The target is a DUF6894 domain-containing protein from Devosia.

Target sequence: MPLFYFDVRDGERLAPDNTGTDLPNASVAREEAARTLSEIAAEEIPRDGPDREFCIIVRDAVGTELFELCLTFHARSF

Starting nanobody, numbered sequentially along the chain: EVQLQASGGGLVQPGGSLRLSCAASGIDLSLARMSWYRQAPGKQREVVATIAIFGTTKYQDSVEGRFTISRDMAKNTVYLQMNSLKPEDTAVYFCNARSVLLSGVQYWGQGTQVTVSS

Backbone model:
């Protein structure tokens, strides 16, 4: 089962994945990245902040970056 | 295999200090929410302190200002510095890792006993 690595970015801050996760294929890895982004956003979005961006970069076992998923939060007042 | 090894408990007098350590293997702390829990005899296990993957900390009201959670990424270890200890802090302390991956799978360490008594 192939290994995928999920590096998490919060603006300029990076949390690298040095362990990896065995997943059946890149499509399942994309689903996992999306779920993880949703959880991180729910925990980290500030009540008062106007903008935040979280991204996950998914790499394969040889280090090739396969895709990036980003979740962007924007708030405006009326 | 994920393993969490908690240590550093003991017997101290009121007002004393202890530092708990939780060494992790098989899981990268950069992708895990780390927490310390405690369980006193006859009570439910409760969260004491949490550190998120980017370093944000949260504390139970009763320990805020006295306890500090921290981590050493090079040693893959999380700590709980406990100052101004009170008899009410007496409990078995557990470390917990919650991965941000795999639907938030959790791992528990063995407990370490902290006793605050005259």
């Amino acid at each position: 089962m192939p290994l995928f690595y999920f590096d998490v970015r919060d603006g300029e801050r990076l949390a690298p994945d040095n362990t990896g996760t065995d997943l059946p294929n890149a499509s399942v890895a994309r689903e996992e990245a999306a779920r993880t982004l949703s959880e991180i956003a729910a925990e980290e979005i500030p009540r008062d902040g106007p903008d935040r961006e979280f991204c996950i970069i998914v790499r394969d076992a040889v280090g090739t970056e396969l895709f990036e998923l980003c979740l962007t939060f924007h708030a405006r007042s009326f | 295999e994920v393993q969490l090894q908690a240590s550093g408990g003991g017997l101290v007098q009121p007002g004393g200090s202890l530092r708990l350590s939780c060494a992790a293997s098989g899981i990268d702390l950069s992708l895990a929410r780390m927490s310390w829990y405690r369980q006193a005899p006859g009570k439910q296990r409760e969260v004491v302190a949490t550190i998120a993957i980017f370093g944000t900390t949260k504390y139970q009201d009763s320990v805020e200002g006295r306890f500090t959670i921290s981590r050493d990424m090079a040693k893959n270890t999380v700590y709980l510095q406990m100052n101004s200890l009170k008899p009410e802090d007496t409990a078995v302390y557990f470390c917990n890792a919650r991965s941000v991956l795999l639907s938030g799978v959790q791992y528990w360490g063995q407990g370490t006993q902290v006793t605050v008594s005259s």

Every structure and binding outcome here comes from computation, and nothing has been measured.

## Ala52Leu

The binder's Ala52, in CDR2, only grazes the target's Glu43 and Glu44. What does Ala52Leu do?

Computed binding goes up, and this mutant becomes the parent, the best design so far. Leucine rests against both glutamates, probably filling space along the helix that alanine leaves open.

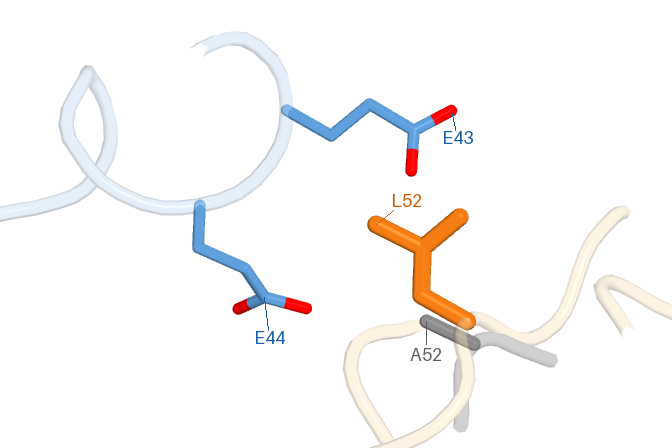
Ala52Leu beside the target's Glu43 and Glu44, with the old side chain gray, the new one orange and target residues blue. The close-ups each come from a single predicted structure, whose polar contacts are dashed; a bond that most other predictions lack is treated as absent in the text.

## Leu101Ile and Leu102Gln

In CDR3, Leu101 touches the target's Phe6, Glu32 and Thr36, while Leu102 meets Thr21 and hydrogen-bonds to Glu32 through its backbone. How do Leu101Ile and Leu102Gln fare together?

Computed binding holds steady, so the parent stays. Isoleucine lies against Phe6 and Thr21, and glutamine keeps both of Leu102's interactions. A backbone bond can survive a side-chain swap, which may explain the tolerance.

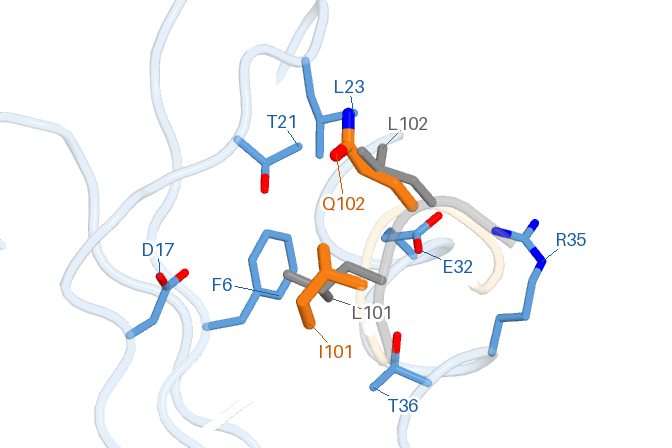
Leu101Ile and Leu102Gln with the target's Phe6, Thr21, Glu32 and Thr36.

## Ser103Arg

Ser103 in CDR3 brushes the target's Glu32 and Arg35. What happens with Ser103Arg?

The change leaves computed binding about level and is not kept. The new arginine leans on Arg35, where repulsion between like charges may cancel the added contact.

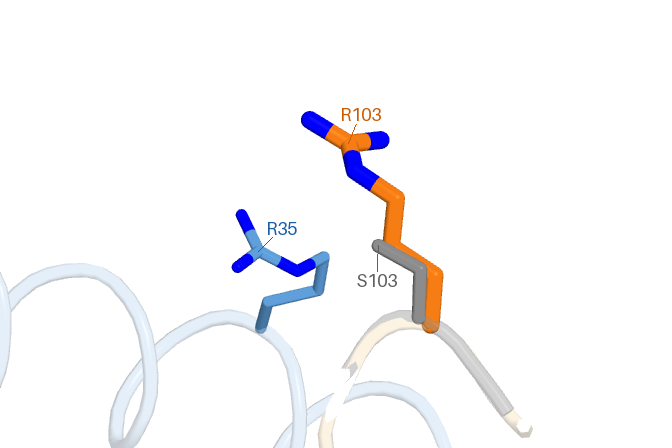
Ser103Arg next to the target's Arg35.

## Phe54Val

The binder's Phe54, in CDR2, covers the target's Val8, Arg9, Asp10, Arg13 and Ala15, with a backbone hydrogen bond to Arg13. What follows from Phe54Val?

Computed binding goes down sharply, and the parent stands. Valine touches Asp10, Glu44 and the target's own Phe54, but the Arg13 bond disappears. In CDR1, Asp28 and Ser30 lose hydrogen bonds and Leu31 leaves the target's Val8. Valine is probably too short to anchor the loop on these strands.

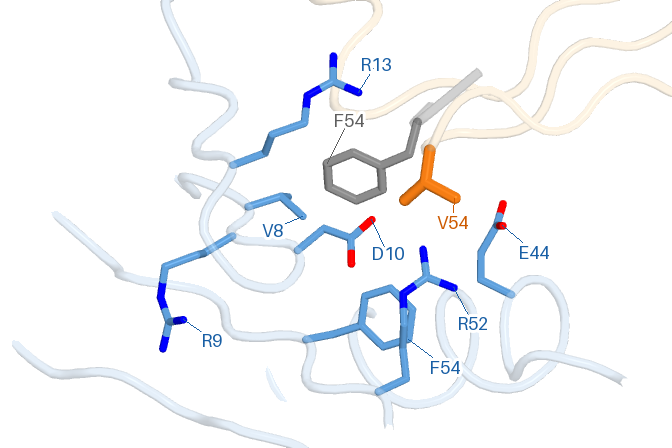
Phe54Val with the target's Val8, Arg9, Asp10, Arg13, Glu44 and Phe54.

## Leu101Tyr

Leu101 sits against the target's Phe6, Glu32 and Thr36. How does Leu101Tyr compare?

Down goes computed binding, by a wide margin, and the mutant is dropped. Tyrosine finds no stable contact, and the binder's Ser30 loses its bond to the backbone of the target's Pro16. The hydroxyl-tipped ring may fit poorly in a spot that suits nonpolar groups.

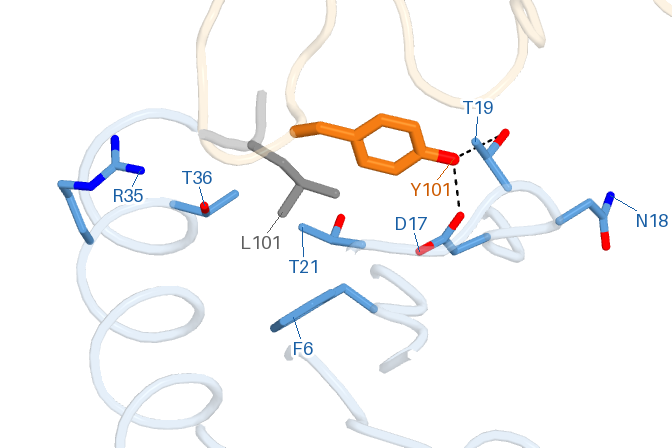
Leu101Tyr near the target's Phe6, Thr21 and Thr36.

## Ile53Leu

Ile53 in CDR2 spans the target's Val8 and Ile40. What is the effect of Ile53Leu?

Computed binding goes down, so isoleucine stays. Leucine only skims Ile40, the binder's Phe54 loses contact with Arg9, and its Lys58 comes near the target's like-charged Arg47. The two isomers are equally large, so the position of the branch likely matters.

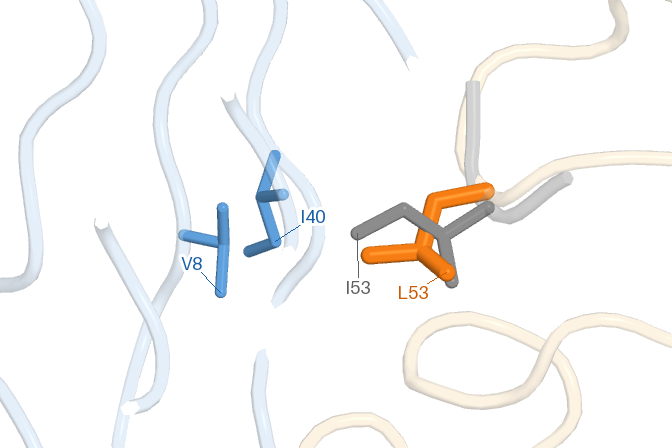
Ile53Leu with the target's Val8 and Ile40.

## Ala32Lys and Leu101Ile

Ala32 in CDR1 has no lasting target contact, and Leu101 meets the target's Phe6, Glu32 and Thr36. What comes of pairing Ala32Lys with Leu101Ile?

With this pair computed binding goes up, and both changes pass into the new parent. Lysine just reaches Thr19, while isoleucine keeps Phe6 and Glu32. The binder's Leu31 gains contact with Pro16, and its Leu102 with Glu32. The loops may settle more snugly, but neither change can be credited alone.

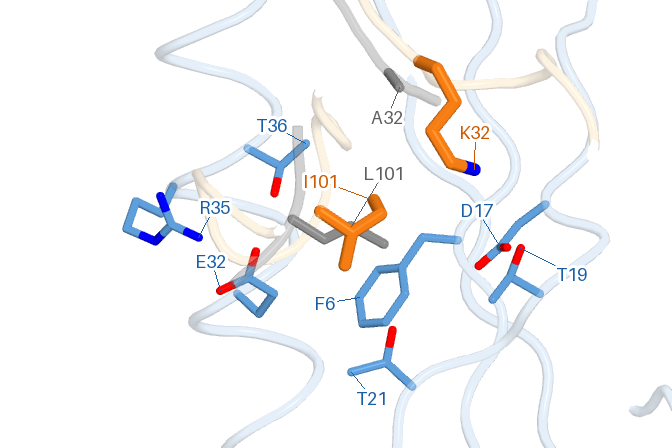
Ala32Lys and Leu101Ile with the target's Phe6, Thr19, Glu32 and Thr36.

## Ile101Phe and Ser103Ala

Ile101 touches the target's Phe6 and Glu32, and Ser103 now hydrogen-bonds to Arg35 and Glu39. What do Ile101Phe and Ser103Ala bring?

Computed binding hardly moves, and neither is kept. Phenylalanine adds Thr36 to isoleucine's contacts, alanine gives up the hydrogen bonds, and Leu102 no longer presses on Glu32. Gains and losses may balance. A ring evidently can fit at 101, so bulk alone seems not to explain the tyrosine result.

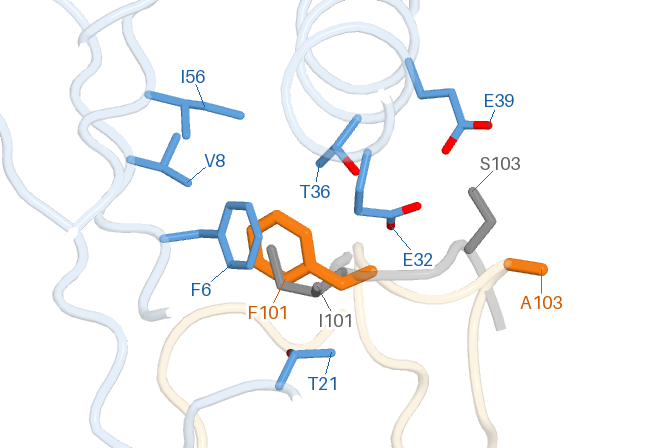
Ile101Phe and Ser103Ala with the target's Phe6, Glu32, Thr36 and Glu39.

## Arg33Tyr

Arg33 in CDR1 lies against the target's Glu43 and forms a salt bridge with it. Where does Arg33Tyr lead?

Computed binding is essentially unchanged, and arginine remains. Tyrosine still rests on Glu43, while the binder's Lys58 takes over the salt bridge, which may make up for the lost charge.

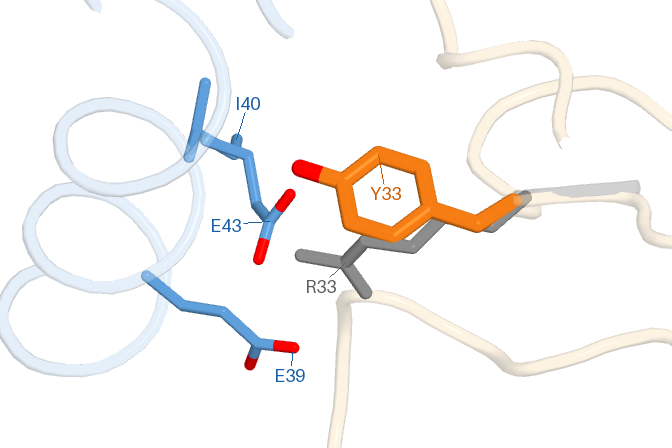
Arg33Tyr with the target's Glu39, Ile40 and Glu43.

## Phe54Asp

The binder's Phe54 lies across the target's Val8 to Asp10 and Arg13 to Ala15. What about Phe54Asp?

Computed binding goes down steeply, and the parent is retained. The mutant cannot be placed reliably on the target. Burying a carboxylate beside Val8 and the like-charged Asp10 is probably costly.

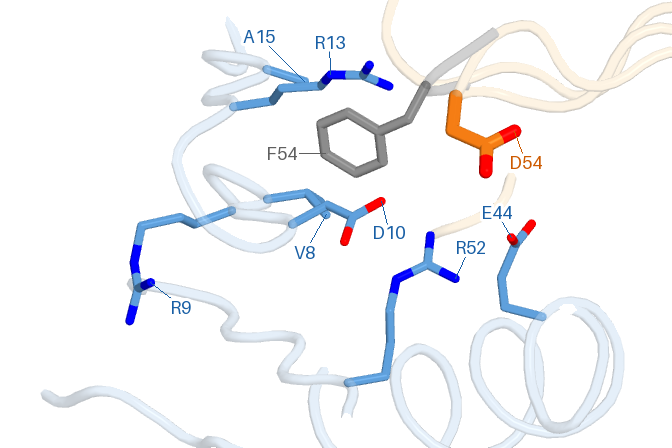
Phe54Asp with the target's Val8, Arg9, Asp10, Arg13 and Ala15.

## Lys58Tyr

Lys58 in CDR2 hydrogen-bonds to the backbone of the target's Glu43. What results from Lys58Tyr?

The change is discarded because computed binding goes down. Tyrosine also bonds to that backbone, so the contacts do not explain the drop. Losing a positive charge near Glu43 and Glu44 is one possibility.

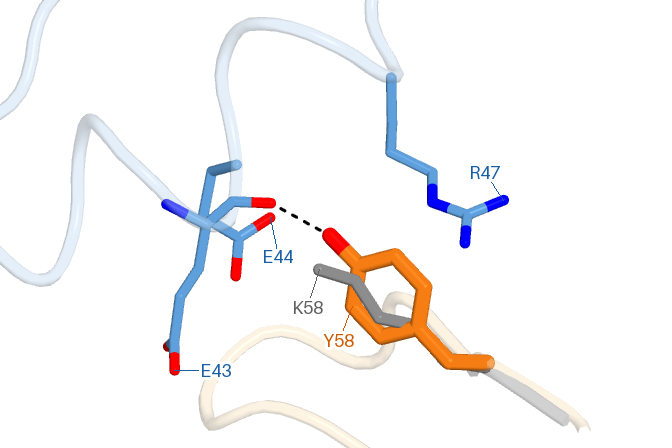
Lys58Tyr with the target's Glu43, Glu44 and Arg47.

## Thr56Ser and Ile101Arg

Thr56 in CDR2 hydrogen-bonds to the target's Glu44 and touches Arg47, while Ile101 meets Phe6 and Glu32. How does the mutant with Thr56Ser and Ile101Arg do?

Its computed binding goes down, and the parent stays. Arginine keeps Phe6 and adds a salt bridge to Asp17 and a hydrogen bond to Thr21. However, serine barely reaches Glu44, and the binder's Val100 loses its backbone bond to Thr36. These losses seem to outweigh the gains, though either change could be responsible.

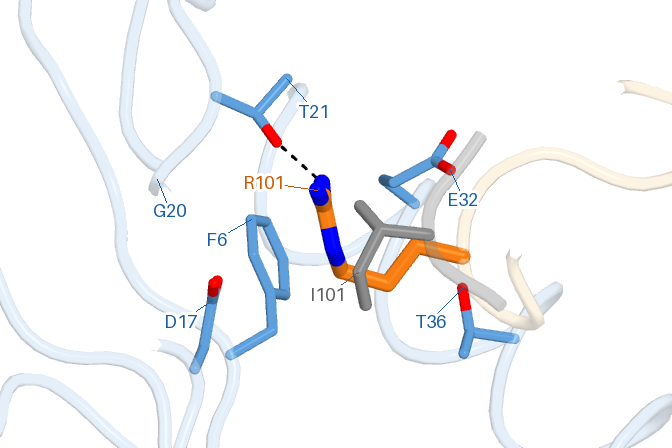
Ile101Arg with the target's Phe6, Asp17, Thr21 and Glu32.

## Ile53Pro and Ile101Asn

Ile53 contacts the target's Val8 and Ile40, and Ile101 contacts Phe6 and Glu32. What if Ile53Pro joins Ile101Asn?

Computed binding goes down heavily, and both changes are set aside. No dependable bound arrangement emerges. Proline may distort CDR2, and asparagine may be too polar for Phe6, but their effects cannot be separated.

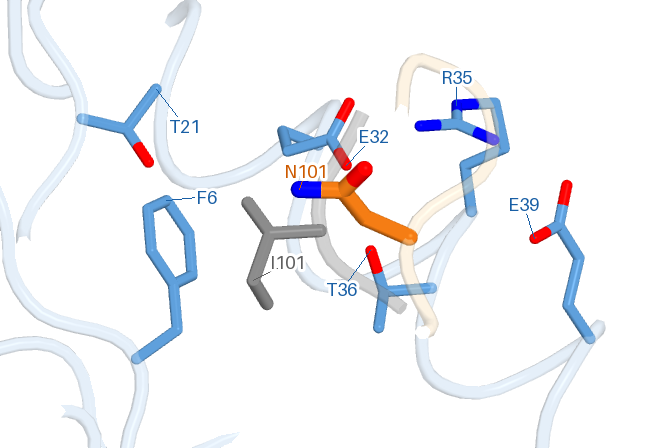
Ile101Asn laid onto the parent's pose, with the target's Phe6, Thr21, Glu32 and Thr36.

## Phe54Leu

The binder's Phe54 contacts the target's Val8 to Asp10 and Arg13 to Ala15, and its backbone bonds to Arg13. What does Phe54Leu do?

Here computed binding goes up, giving a new parent. Leucine keeps the Arg13 bond and most contacts, trading Ala15 for the target's Phe54. The binder's Ser30, Lys32 and Thr56 gain hydrogen bonds to Asn18, Thr19 and Arg13 respectively, although Leu31 leaves Pro16 and Val100 loses its Thr36 bond. Longer than valine and slimmer than phenylalanine, leucine may fill the site while letting the loops draw closer.

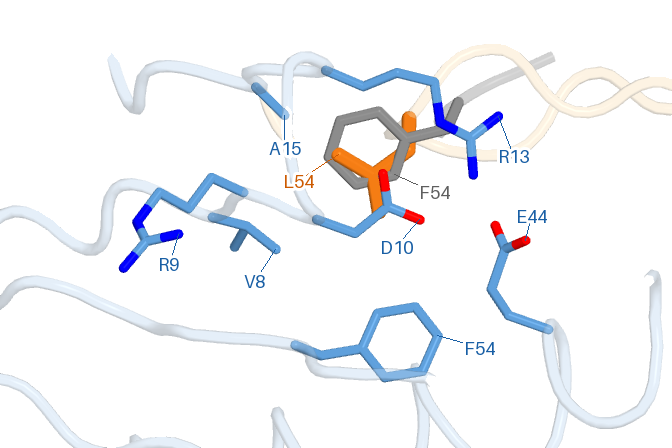
Phe54Leu with the target's Val8, Arg9, Asp10, Arg13 and Phe54.

## Ser30Leu and Ile101Glu

Ser30 touches the target's Asp17 and hydrogen-bonds to Thr19 and the Asn18 backbone, while Ile101 now meets Phe6, Thr21, Glu32 and Thr36. How do Ser30Leu and Ile101Glu fare?

Computed binding goes down drastically, so neither is carried forward. The model finds no convincing placement. Leucine lacks serine's hydroxyl, and glutamate would bring negative charge toward Glu32, so either could do the damage.

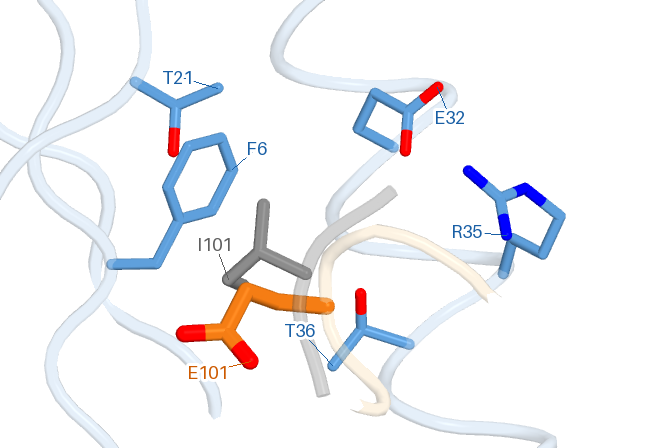
Ile101Glu with the target's Phe6, Thr21, Glu32 and Thr36.

## Ser103Arg on the Leu54 parent

Ser103 now makes only faint contact with the target's Arg35. What does Ser103Arg do in this setting?

Computed binding stays about the same, and serine is kept. Arginine again lies against Arg35, with contact and repulsion plausibly offsetting each other.

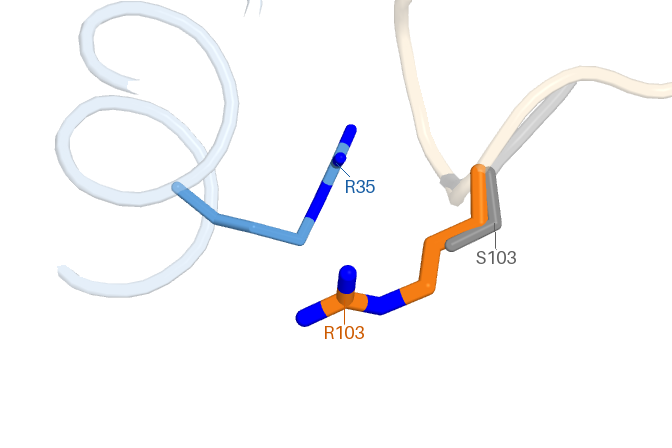
Ser103Arg beside the target's Arg35.

## Lys32Pro and Arg33Lys

Lys32 hydrogen-bonds to the target's Thr19, and Arg33 forms salt bridges with Glu39 and Glu43. What happens with Lys32Pro and Arg33Lys?

Computed binding goes down a long way, and the parent stands. Proline makes no steady contact, and lysine bridges only to Glu43. The binder's Ser30 loses its Asn18 backbone bond and Leu31 leaves Ala15, although Asp28 gains a bond to Asn18 and Leu54 reaches Glu44. Proline may reshape CDR1, but neither change is tested alone.

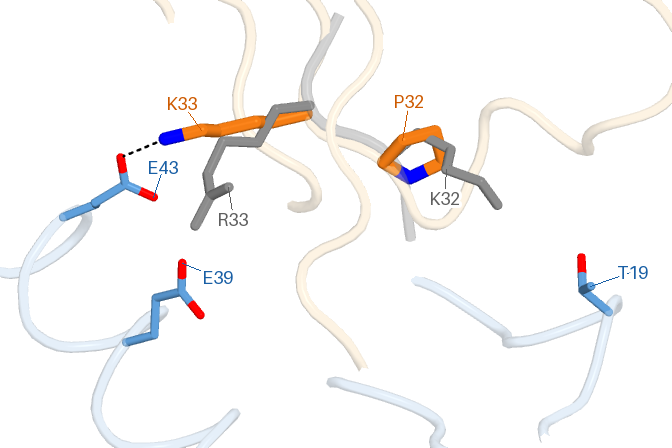
Lys32Pro and Arg33Lys with the target's Thr19, Glu39 and Glu43.

## What does this target want from a binder?

The best design carries Ala32Lys, Ala52Leu, Phe54Leu and Leu101Ile. Its computed binding is far above the start's, with moderate confidence in the modelled interface.

Final sequence: EVQLQASGGGLVQPGGSLRLSCAASGIDLSLKRMSWYRQAPGKQREVVATILILGTTKYQDSVEGRFTISRDMAKNTVYLQMNSLKPEDTAVYFCNARSVILSGVQYWGQGTQVTVSS

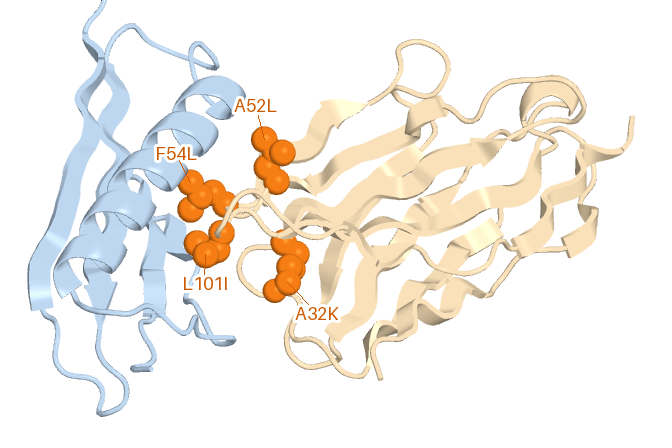
The final complex, with the target pale blue, the binder pale orange and side chains that differ from the start as orange spheres.

The predictions favor a nonpolar CDR2 core: leucine at 52 against the target's Glu43, isoleucine at 53 across Val8 and Ile40, and leucine at 54 on the strands around Val8 and Arg13. In CDR3 they favor a nonpolar residue at 101 against the target's Phe6, where leucine, isoleucine and phenylalanine all appear to fit. Positions 102 and 103 look more forgiving.

Around this core, the best model uses polar side chains. The binder's Ser30 and Lys32 bond to the target loop at Asn18 and Thr19, while Arg33, Thr56 and Lys58 engage the helix bearing Glu39, Glu43 and Glu44. Tyrosine is tolerated at 33.

The predictions argue against valine or aspartate at 54, leucine at 53, and tyrosine at 58 or 101. Proline at 32 or 53, leucine at 30, and charged or polar residues at 101 also look best avoided, though apart from tyrosine at 101 that evidence comes only from paired changes.